# Mutations at the interface of a nanobody and a DUF3224 protein

The binder, a 112-residue nanobody, covered a surface of strands, loops and a short helical stretch on a DUF3224 domain-containing protein from Pseudonocardiaceae. All structures and effects on binding were computed predictions, not measurements.

Target sequence: MSTNSYTVTSWDEHVVAGSDTGPHYAHAHATSTYRGVIEGTASVDYLLYYDEATAHGGQRAPGYERVEGSVAGRSGTFVLRHDVAYTANGISDRFTVVPGSATGELAGLEGSGTAASANETVPYTFDYHLPEGGTDSVDPRGGA

Starting binder: EVQLVESGGGLVQAGGSLRLSCVASGIRIAFGVYAWYRQPPGNERDWVATIAGGETNYADSVKGRFTVSRDNAKNTLYLQMNSLEPEDTATYYCWDFIRRIWGQGTLVTVSS

Predicted structure:
């Protein structure tokens, strides 16, 4: 298994409300590439609040990320809900799979994880559960 | 699109000084956590200094010689490098911890 990591590949950000020179919040749209237990590409949308506290990582940013690829070799899409803090030591993120969001071979995926890094490559943990028969099996009338 | 552009690198004699600049666009550097890293020829990127709000931190190898600062009006991050040594030869990058983006780098060569 490769090391579990992701890298942000693009970032676009626009002020939504507030002052350019004071407190404000912005919408960011970013893209990423995942390696490891999660393999694939993703896009994430954050709402970022900026003030004096965010210079020290005082605010956490919510986001939703849609991942297209695989988890442990099973293919599909799923959505992660993020809660990211920014600190002098980099980022600290807690994320969970949005219940019911997964498609394809990932239907029923549940899980959560963390990520933290001061570097471009961000290692992550991901504890997940896939239902037995996460394939598109028809109901065979239970163990006949 | 968010971008960071470094400048100010060049050739300098040992014992000399340089000031590097990192100009940001698409974001405000007053808000966030920024760092300088350097990549010596043939080596990995090494952390140099971090600035977050009013706090600064430095790698042991540069303490007392390098100073990180920012000018919010110019949307620019600075690295003042004094008492340069040949070991400081590297490409220097600025880094945005929130957006996780790098600049393109600026080369500093310190000759003996």
């Amino acid at each position: 298994m490769s090391t579990n990591s992701y890298t942000v590949t693009s970032w676009d950000e626009h002020v939504v409300a507030g002052s350019d020179t004071g407190p404000h919040y912005a919408h960011a749209h970013a893209t990423s590439t995942y390696r490891g237990v999660i393999e694939g590409t993703a896009s994430v949308d954050y709402l970022l609040y900026y003030d004096e506290a965010t210079a020290h990582g005082g605010q956490r940013a919510p986001g939703y990320e849609r991942v297209e690829g695989s988890v442990a070799g099973r293919s599909g899409t799923f959505v992660l809900r993020h809660d990211v803090a920014y600190t002098a030591n980099g980022i600290s993120d807690r994320f969970t799979v949005v219940p019911g969001s997964a498609t394809g071979e990932l239907a029923g995926l549940e899980g959560s994880g963390t990520a933290a890094s001061a570097n471009e490559t961000v290692p992550y943990t991901f504890d997940y559960h896939l239902p037995e028969g996460g394939t598109d099996s028809v109901d065979p009338r239970g163990g006949a | 699109e968010v971008q960071l552009v470094e400048s100010g690198g060049g050739l300098v004699q040992a014992g000399g000084s340089l000031r590097l600049s990192c100009v940001a666009s698409g974001i405000r550097i007053a808000f966030g956590v920024y760092a300088w890293y350097r990549q010596p020829p043939g080596n990995e990127r090494d952390w140099v200094a971090t600035i977050a709000g009013g706090e600064t931190n430095y790698a042991d190898s540069v303490k007392g010689r390098f100073t990180v600062s920012r000018d919010n009006a110019k949307n620019t991050l600075y690295l003042q490098m004094n008492s340069l040594e040949p070991e400081d030869t590297a490409t220097y990058y600025c880094w945005d911890f929130i957006r996780r983006i790098w600049g393109q780098g600026t080369l500093v060569t310190v000759s003996s």

Numbering is sequential along each chain and follows no antibody scheme. Residues belong to the binder unless marked as the target's. Each step mutated the parent, meaning the best design up to that point.

## The binding loops and the target surface

Step 1 introduced F31Y/G32Y/T50P. In CDR1, F31 lay against target G22, H24, Y50 and D51, and G32 grazed target T54 and A55; in CDR2, T50 met target A88. Carrying these mutations, the binder was predicted to be weaker than the parent. Y31 hydrogen-bonded to the target T21 backbone and Y32 took over target Y50, but P50 made no steady contact, and framework Y37 lost its hydrogen bond to target N119. The losses apparently outweighed the gains.

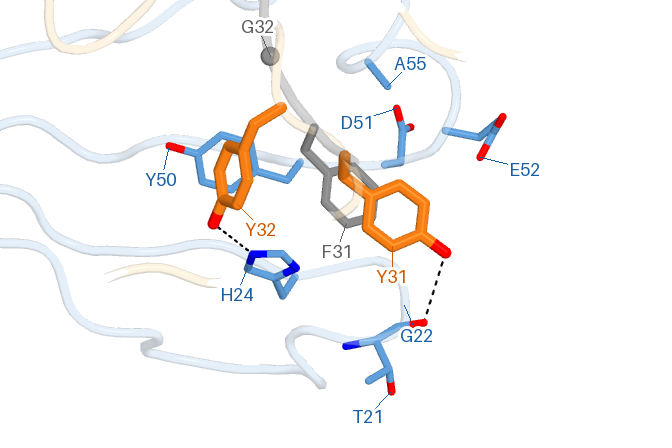
F31Y and G32Y near target T21, H24 and Y50, with old side chains gray, new ones orange and target residues blue. Dashes in these pictures mark polar contacts in a single prediction; the text counts only contacts that most of the models share.

Step 2, F31G/G32M/A52L, changed the same CDR1 pair and A52, which touched target A88. The computed consequence was poorer binding. M32 reached target Y50 and L52 added target A55 and H56, while G31 offered only a backbone hydrogen bond to target E52, probably a poor substitute for a broad aromatic ring.

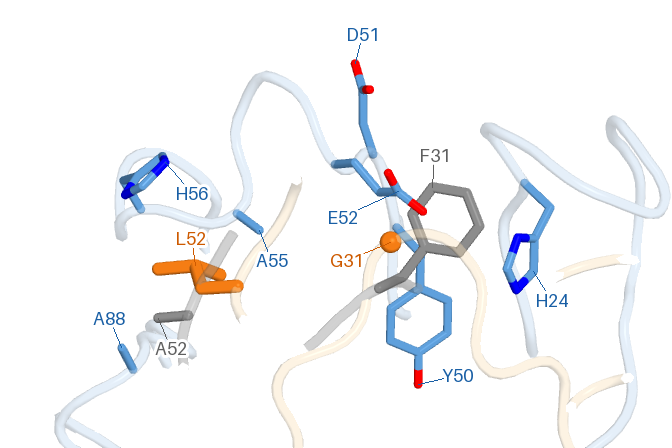
F31G and A52L near target H24, Y50, H56 and A88.

Step 3, V33F/F97K, replaced V33, beside target A88, and CDR3's F97, against target G90 and A118. Predicted affinity fell sharply, and the binder could not be placed reliably. Crowding at position 33 or a charge in the largely nonpolar site of 97 could have been responsible.

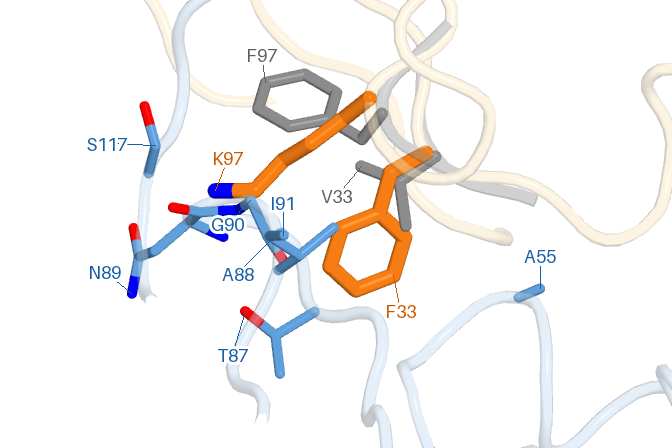
V33F and F97K overlaid on the parent's pose, near target A88, G90 and I91.

Step 4 made A30K/G54E/R100H. A30 and G54 skimmed target A55 and H56, respectively; R100 hydrogen-bonded to target Y6 and touched target V8 and I91. Introducing these mutations gave tighter modelled binding, and this design became the parent. K30 formed a salt bridge with target E52, H100 rested against target V8 and W11, and E54 had no stable partner. Charge pairing or the new ring contact may have helped, though neither was tested alone.

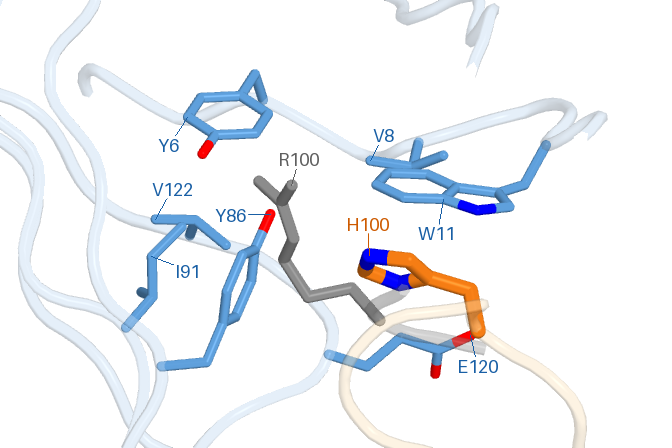
R100H near target Y6, V8, W11 and I91.

## CDR3 and the target's aromatic strands

Step 5 introduced F97L/I98M/R99E. F97 contacted target Y86, G90, I91 and A118, and I98 met target W11, Y50 and Y86. R99 lay against target W11, with a salt bridge to target E13 and a hydrogen bond to target Y50. The prediction was greatly weakened binding, without a dependable pose. Placing a glutamate near target E13 plausibly turned attraction into repulsion.

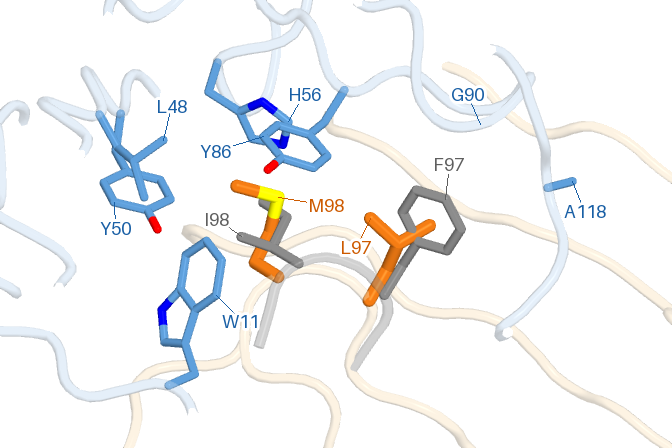
F97L and I98M overlaid on the parent's pose, near target W11, Y50 and Y86.

Step 6, V33S/R99F, replaced the same arginine and V33, now touching target Y86. With this pair, the binder was expected to be far weaker, and its placement was uncertain. Phenylalanine could supply neither of arginine's polar bonds, although the smaller serine may also have cost contact.

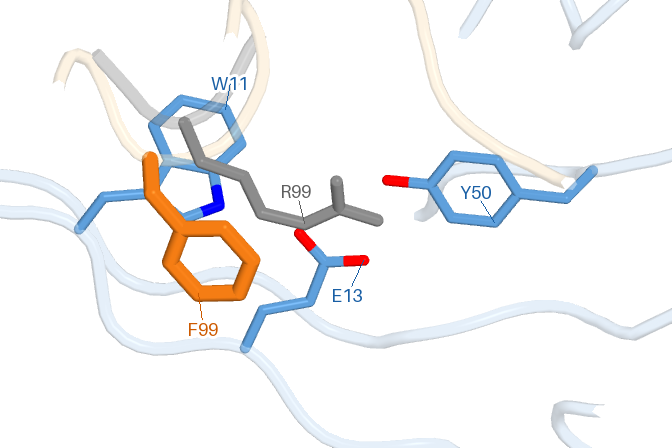
R99F overlaid on the parent's pose, near target W11, E13 and Y50.

## CDR1 and the target's helical edge

Step 7 made F31Y/G32M/G53Y. F31 spanned target T21, G22, H24 and Y50 through E52, while both glycines brushed target A55. The modelled result was worse binding. The binder shifted: M32 reached target Y50 and Y86, and Y53 met target A55 through G57, but Y31 lost target T21, G22 and E52. Added bulk may have displaced the loops.

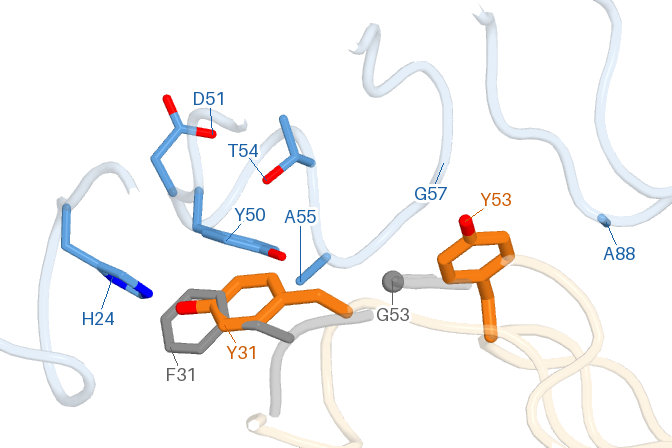
F31Y and G53Y near target H24, Y50, A55 and G57.

Step 8, K30E/G32N, altered the lysine paired with target E52 and the glycine near target A55. Predicted affinity decreased. Both new residues made only glancing contact, so exchanging a salt bridge for like charges was the likeliest cause.

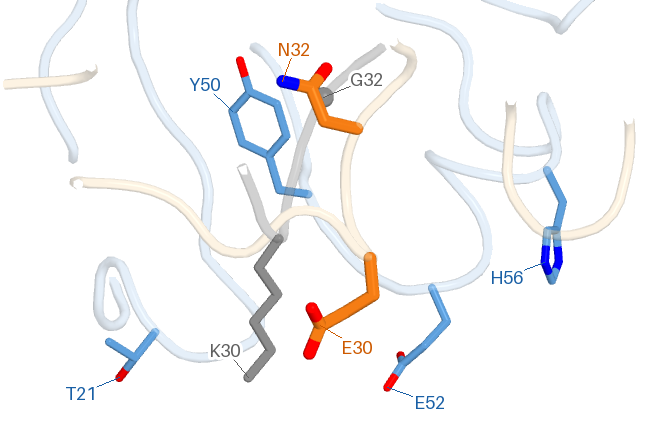
K30E and G32N near target Y50, E52 and H56.

Step 9, R28Y/G32F, changed that glycine again, along with R28, which leaned on target D20. These rings gave much looser computed binding, and no reliable complex emerged. Losing a positive charge near an aspartate, or losing glycine's compactness and flexibility, might explain this.

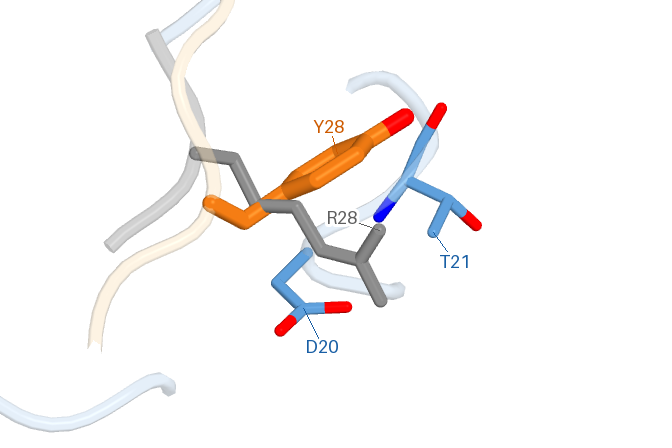
R28Y overlaid on the parent's pose, near target D20 and T21.

Step 10, F31S/H100W, replaced the ring beside target H24 and Y50 and the histidine on target V8 and W11. Binding was predicted to be greatly weakened. S31 made only a hydrogen bond to the target D51 backbone; W100 left target W11 and reached target I91, E120 and V122. Either lost aromatic contact could have mattered.

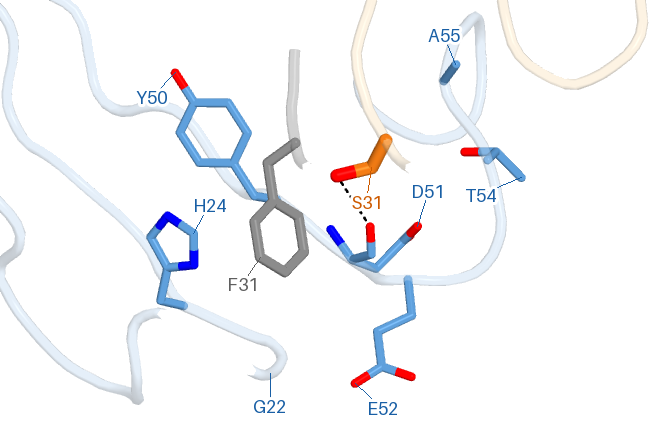
F31S near target G22, H24, Y50 and D51.

## CDR3, its neighboring loops and target Y86

Step 11 introduced E55D/F97L. E55 touched target A88, and F97 sat among target Y86, G90, I91 and A118. Carrying both mutations, the binder was predicted to be stronger and became the parent. L97 kept those neighbors except target I91, while D55 only grazed target H56 and A88. The contacts did not explain the gain, but the result suggested that I98M or R99E had driven the loss in step 5.

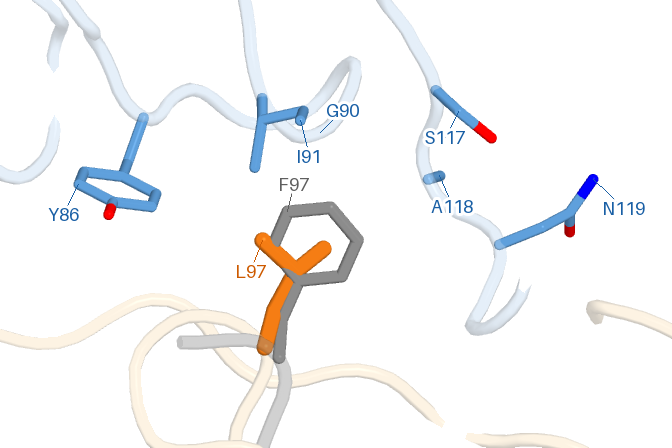
F97L near target Y86, G90, I91 and A118.

Step 12, G32Q/D55G/L97D, changed that leucine and two residues lightly touching the target helix. The computed consequence was far worse binding, with no trustworthy pose. As with lysine earlier, burying a charge at position 97 was probably costly.

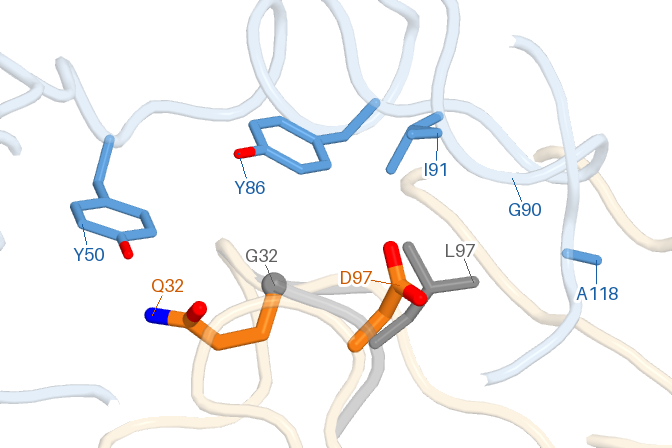
L97D and G32Q overlaid on the parent's pose, near target Y50, Y86 and A118.

Step 13, L97P/R99G, replaced the leucine against target Y86 and the arginine paired with target E13. Expected affinity dropped steeply, and the binder's position was unresolved. Glycine could not preserve the salt bridge, and proline may have distorted CDR3.

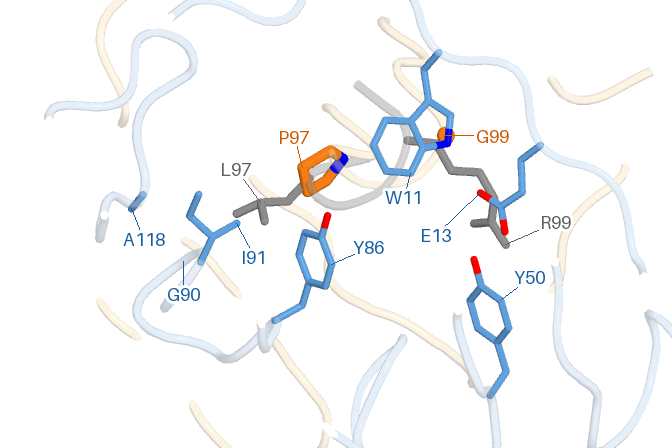
L97P and R99G near target W11, E13, Y50 and Y86.

Step 14 made F31I/G53P/L97Q. F31 stretched from target T21 and H24 to target Y50 and D51, G53 skirted target A55 and H56, and L97 met target Y86, G90 and A118. Introducing these gave much looser modelled binding. I31 moved toward the target helix, P53 touched target A55, and Q97 hydrogen-bonded to the target T87 backbone but lost target Y86 and A118. Both hydrophobic sites seemed less well filled.

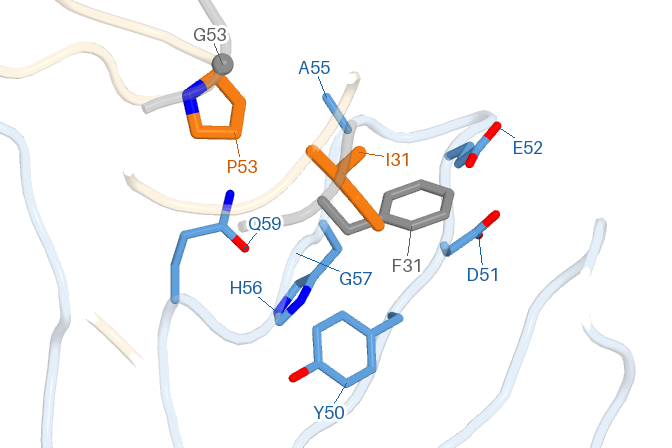
F31I and G53P near target Y50, D51, A55 and H56.

Step 15, I98N/R99I, changed I98, against target Y50 and Y86, and R99, bonded to target E13 and Y50. The prediction was severely weakened binding. N98 retained target Y86 and I99 still touched target W11 and E13, but neither reached target Y50. That loss and the missing salt bridge were likely causes.

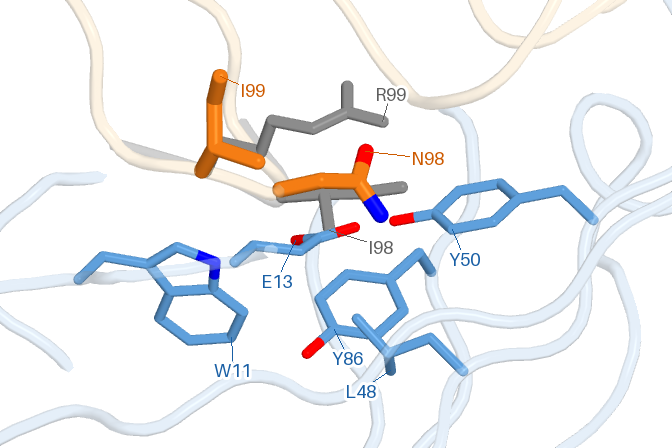
I98N and R99I near target W11, E13, Y50 and Y86.

Step 16, F31S/I98V/H100Y, altered the ring beside target H24, the isoleucine bridging target Y50 and Y86, and the histidine on target V8 and W11. This binder was expected to be far weaker than the parent. Y100 kept histidine's partners, whereas S31 merely brushed target D51 and E52, and V98 lost target Y50, suggesting that the smaller side chains were responsible.

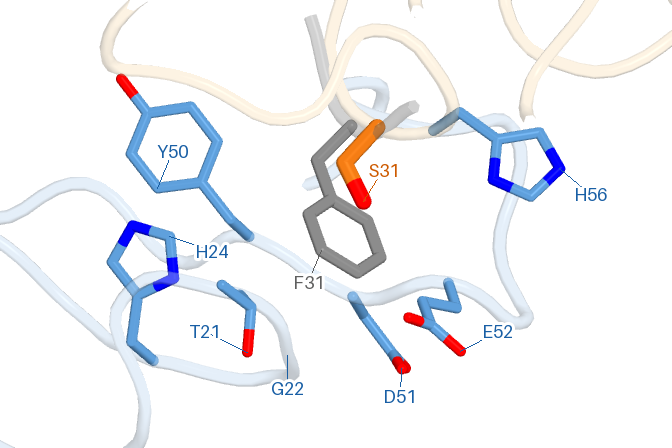
F31S near target T21, G22, H24 and Y50.

Step 17 introduced T50V/D55H/I98F. T50 contacted target A88, D55 grazed target H56 and A88, and I98 met target Y50 and Y86. Predicted affinity stayed about level, and the parent was retained. In a shifted pose, F98 lay against target H56 and Y86, while V50 and H55 had no steady partners. Hydrogen bonds gained between the binder's N terminus and target W11 and D12 may have offset losses elsewhere.

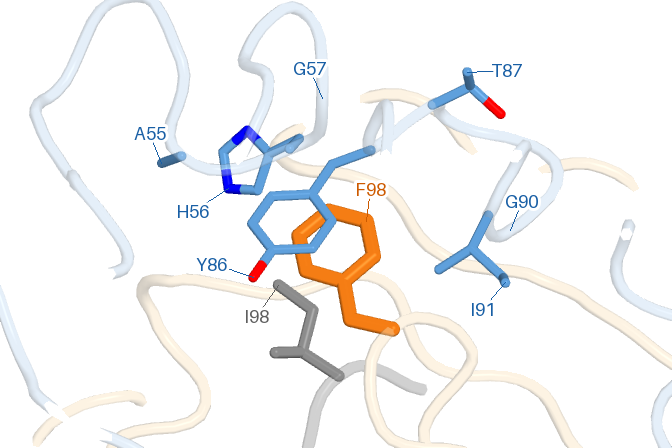
I98F near target H56, Y86 and T87.

## The complete interface

The best design came from step 11 and carried A30K/G54E/E55D/F97L/R100H. It was predicted to bind far better than the start, through a confidently modelled interface.

Final binder: EVQLVESGGGLVQAGGSLRLSCVASGIRIKFGVYAWYRQPPGNERDWVATIAGEDTNYADSVKGRFTVSRDNAKNTLYLQMNSLEPEDTATYYCWDLIRHIWGQGTLVTVSS

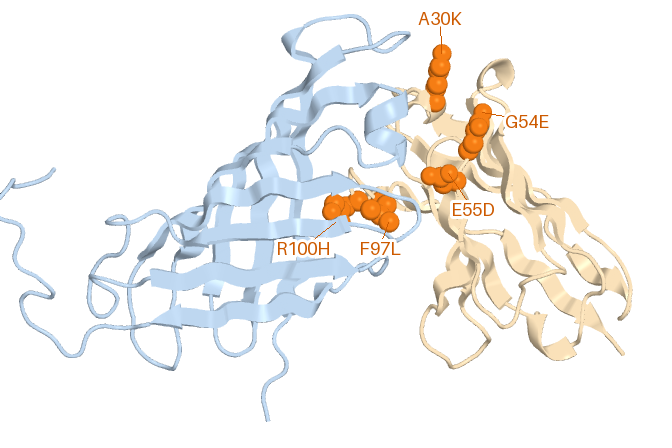
The final complex, with the target pale blue, the binder pale orange and side chains that differ from the start as orange spheres.

Because mutations came in groups, preferences at single positions remained inferences. In CDR3, the predictions favored nonpolar leucine at 97 against target Y86, G90 and A118, a sizeable hydrophobic residue at 98 against target Y86, arginine at 99 engaging target W11, E13 and Y50, and histidine at 100 beside target V8 and W11. In CDR1, they favored phenylalanine at 31 across target H24 and Y50, glycine at 32 and valine at 33. Lysine appeared preferable to glutamate at 30, although its salt bridge was not among the final contacts. Framework Y37, W95 and W102, never varied, held the target loop from A118 to E120.

The predictions disfavored designs with charged or polar residues or proline at 97, any tested replacement of F31 or R99, or a side chain at 32, even when those designs gained contacts elsewhere.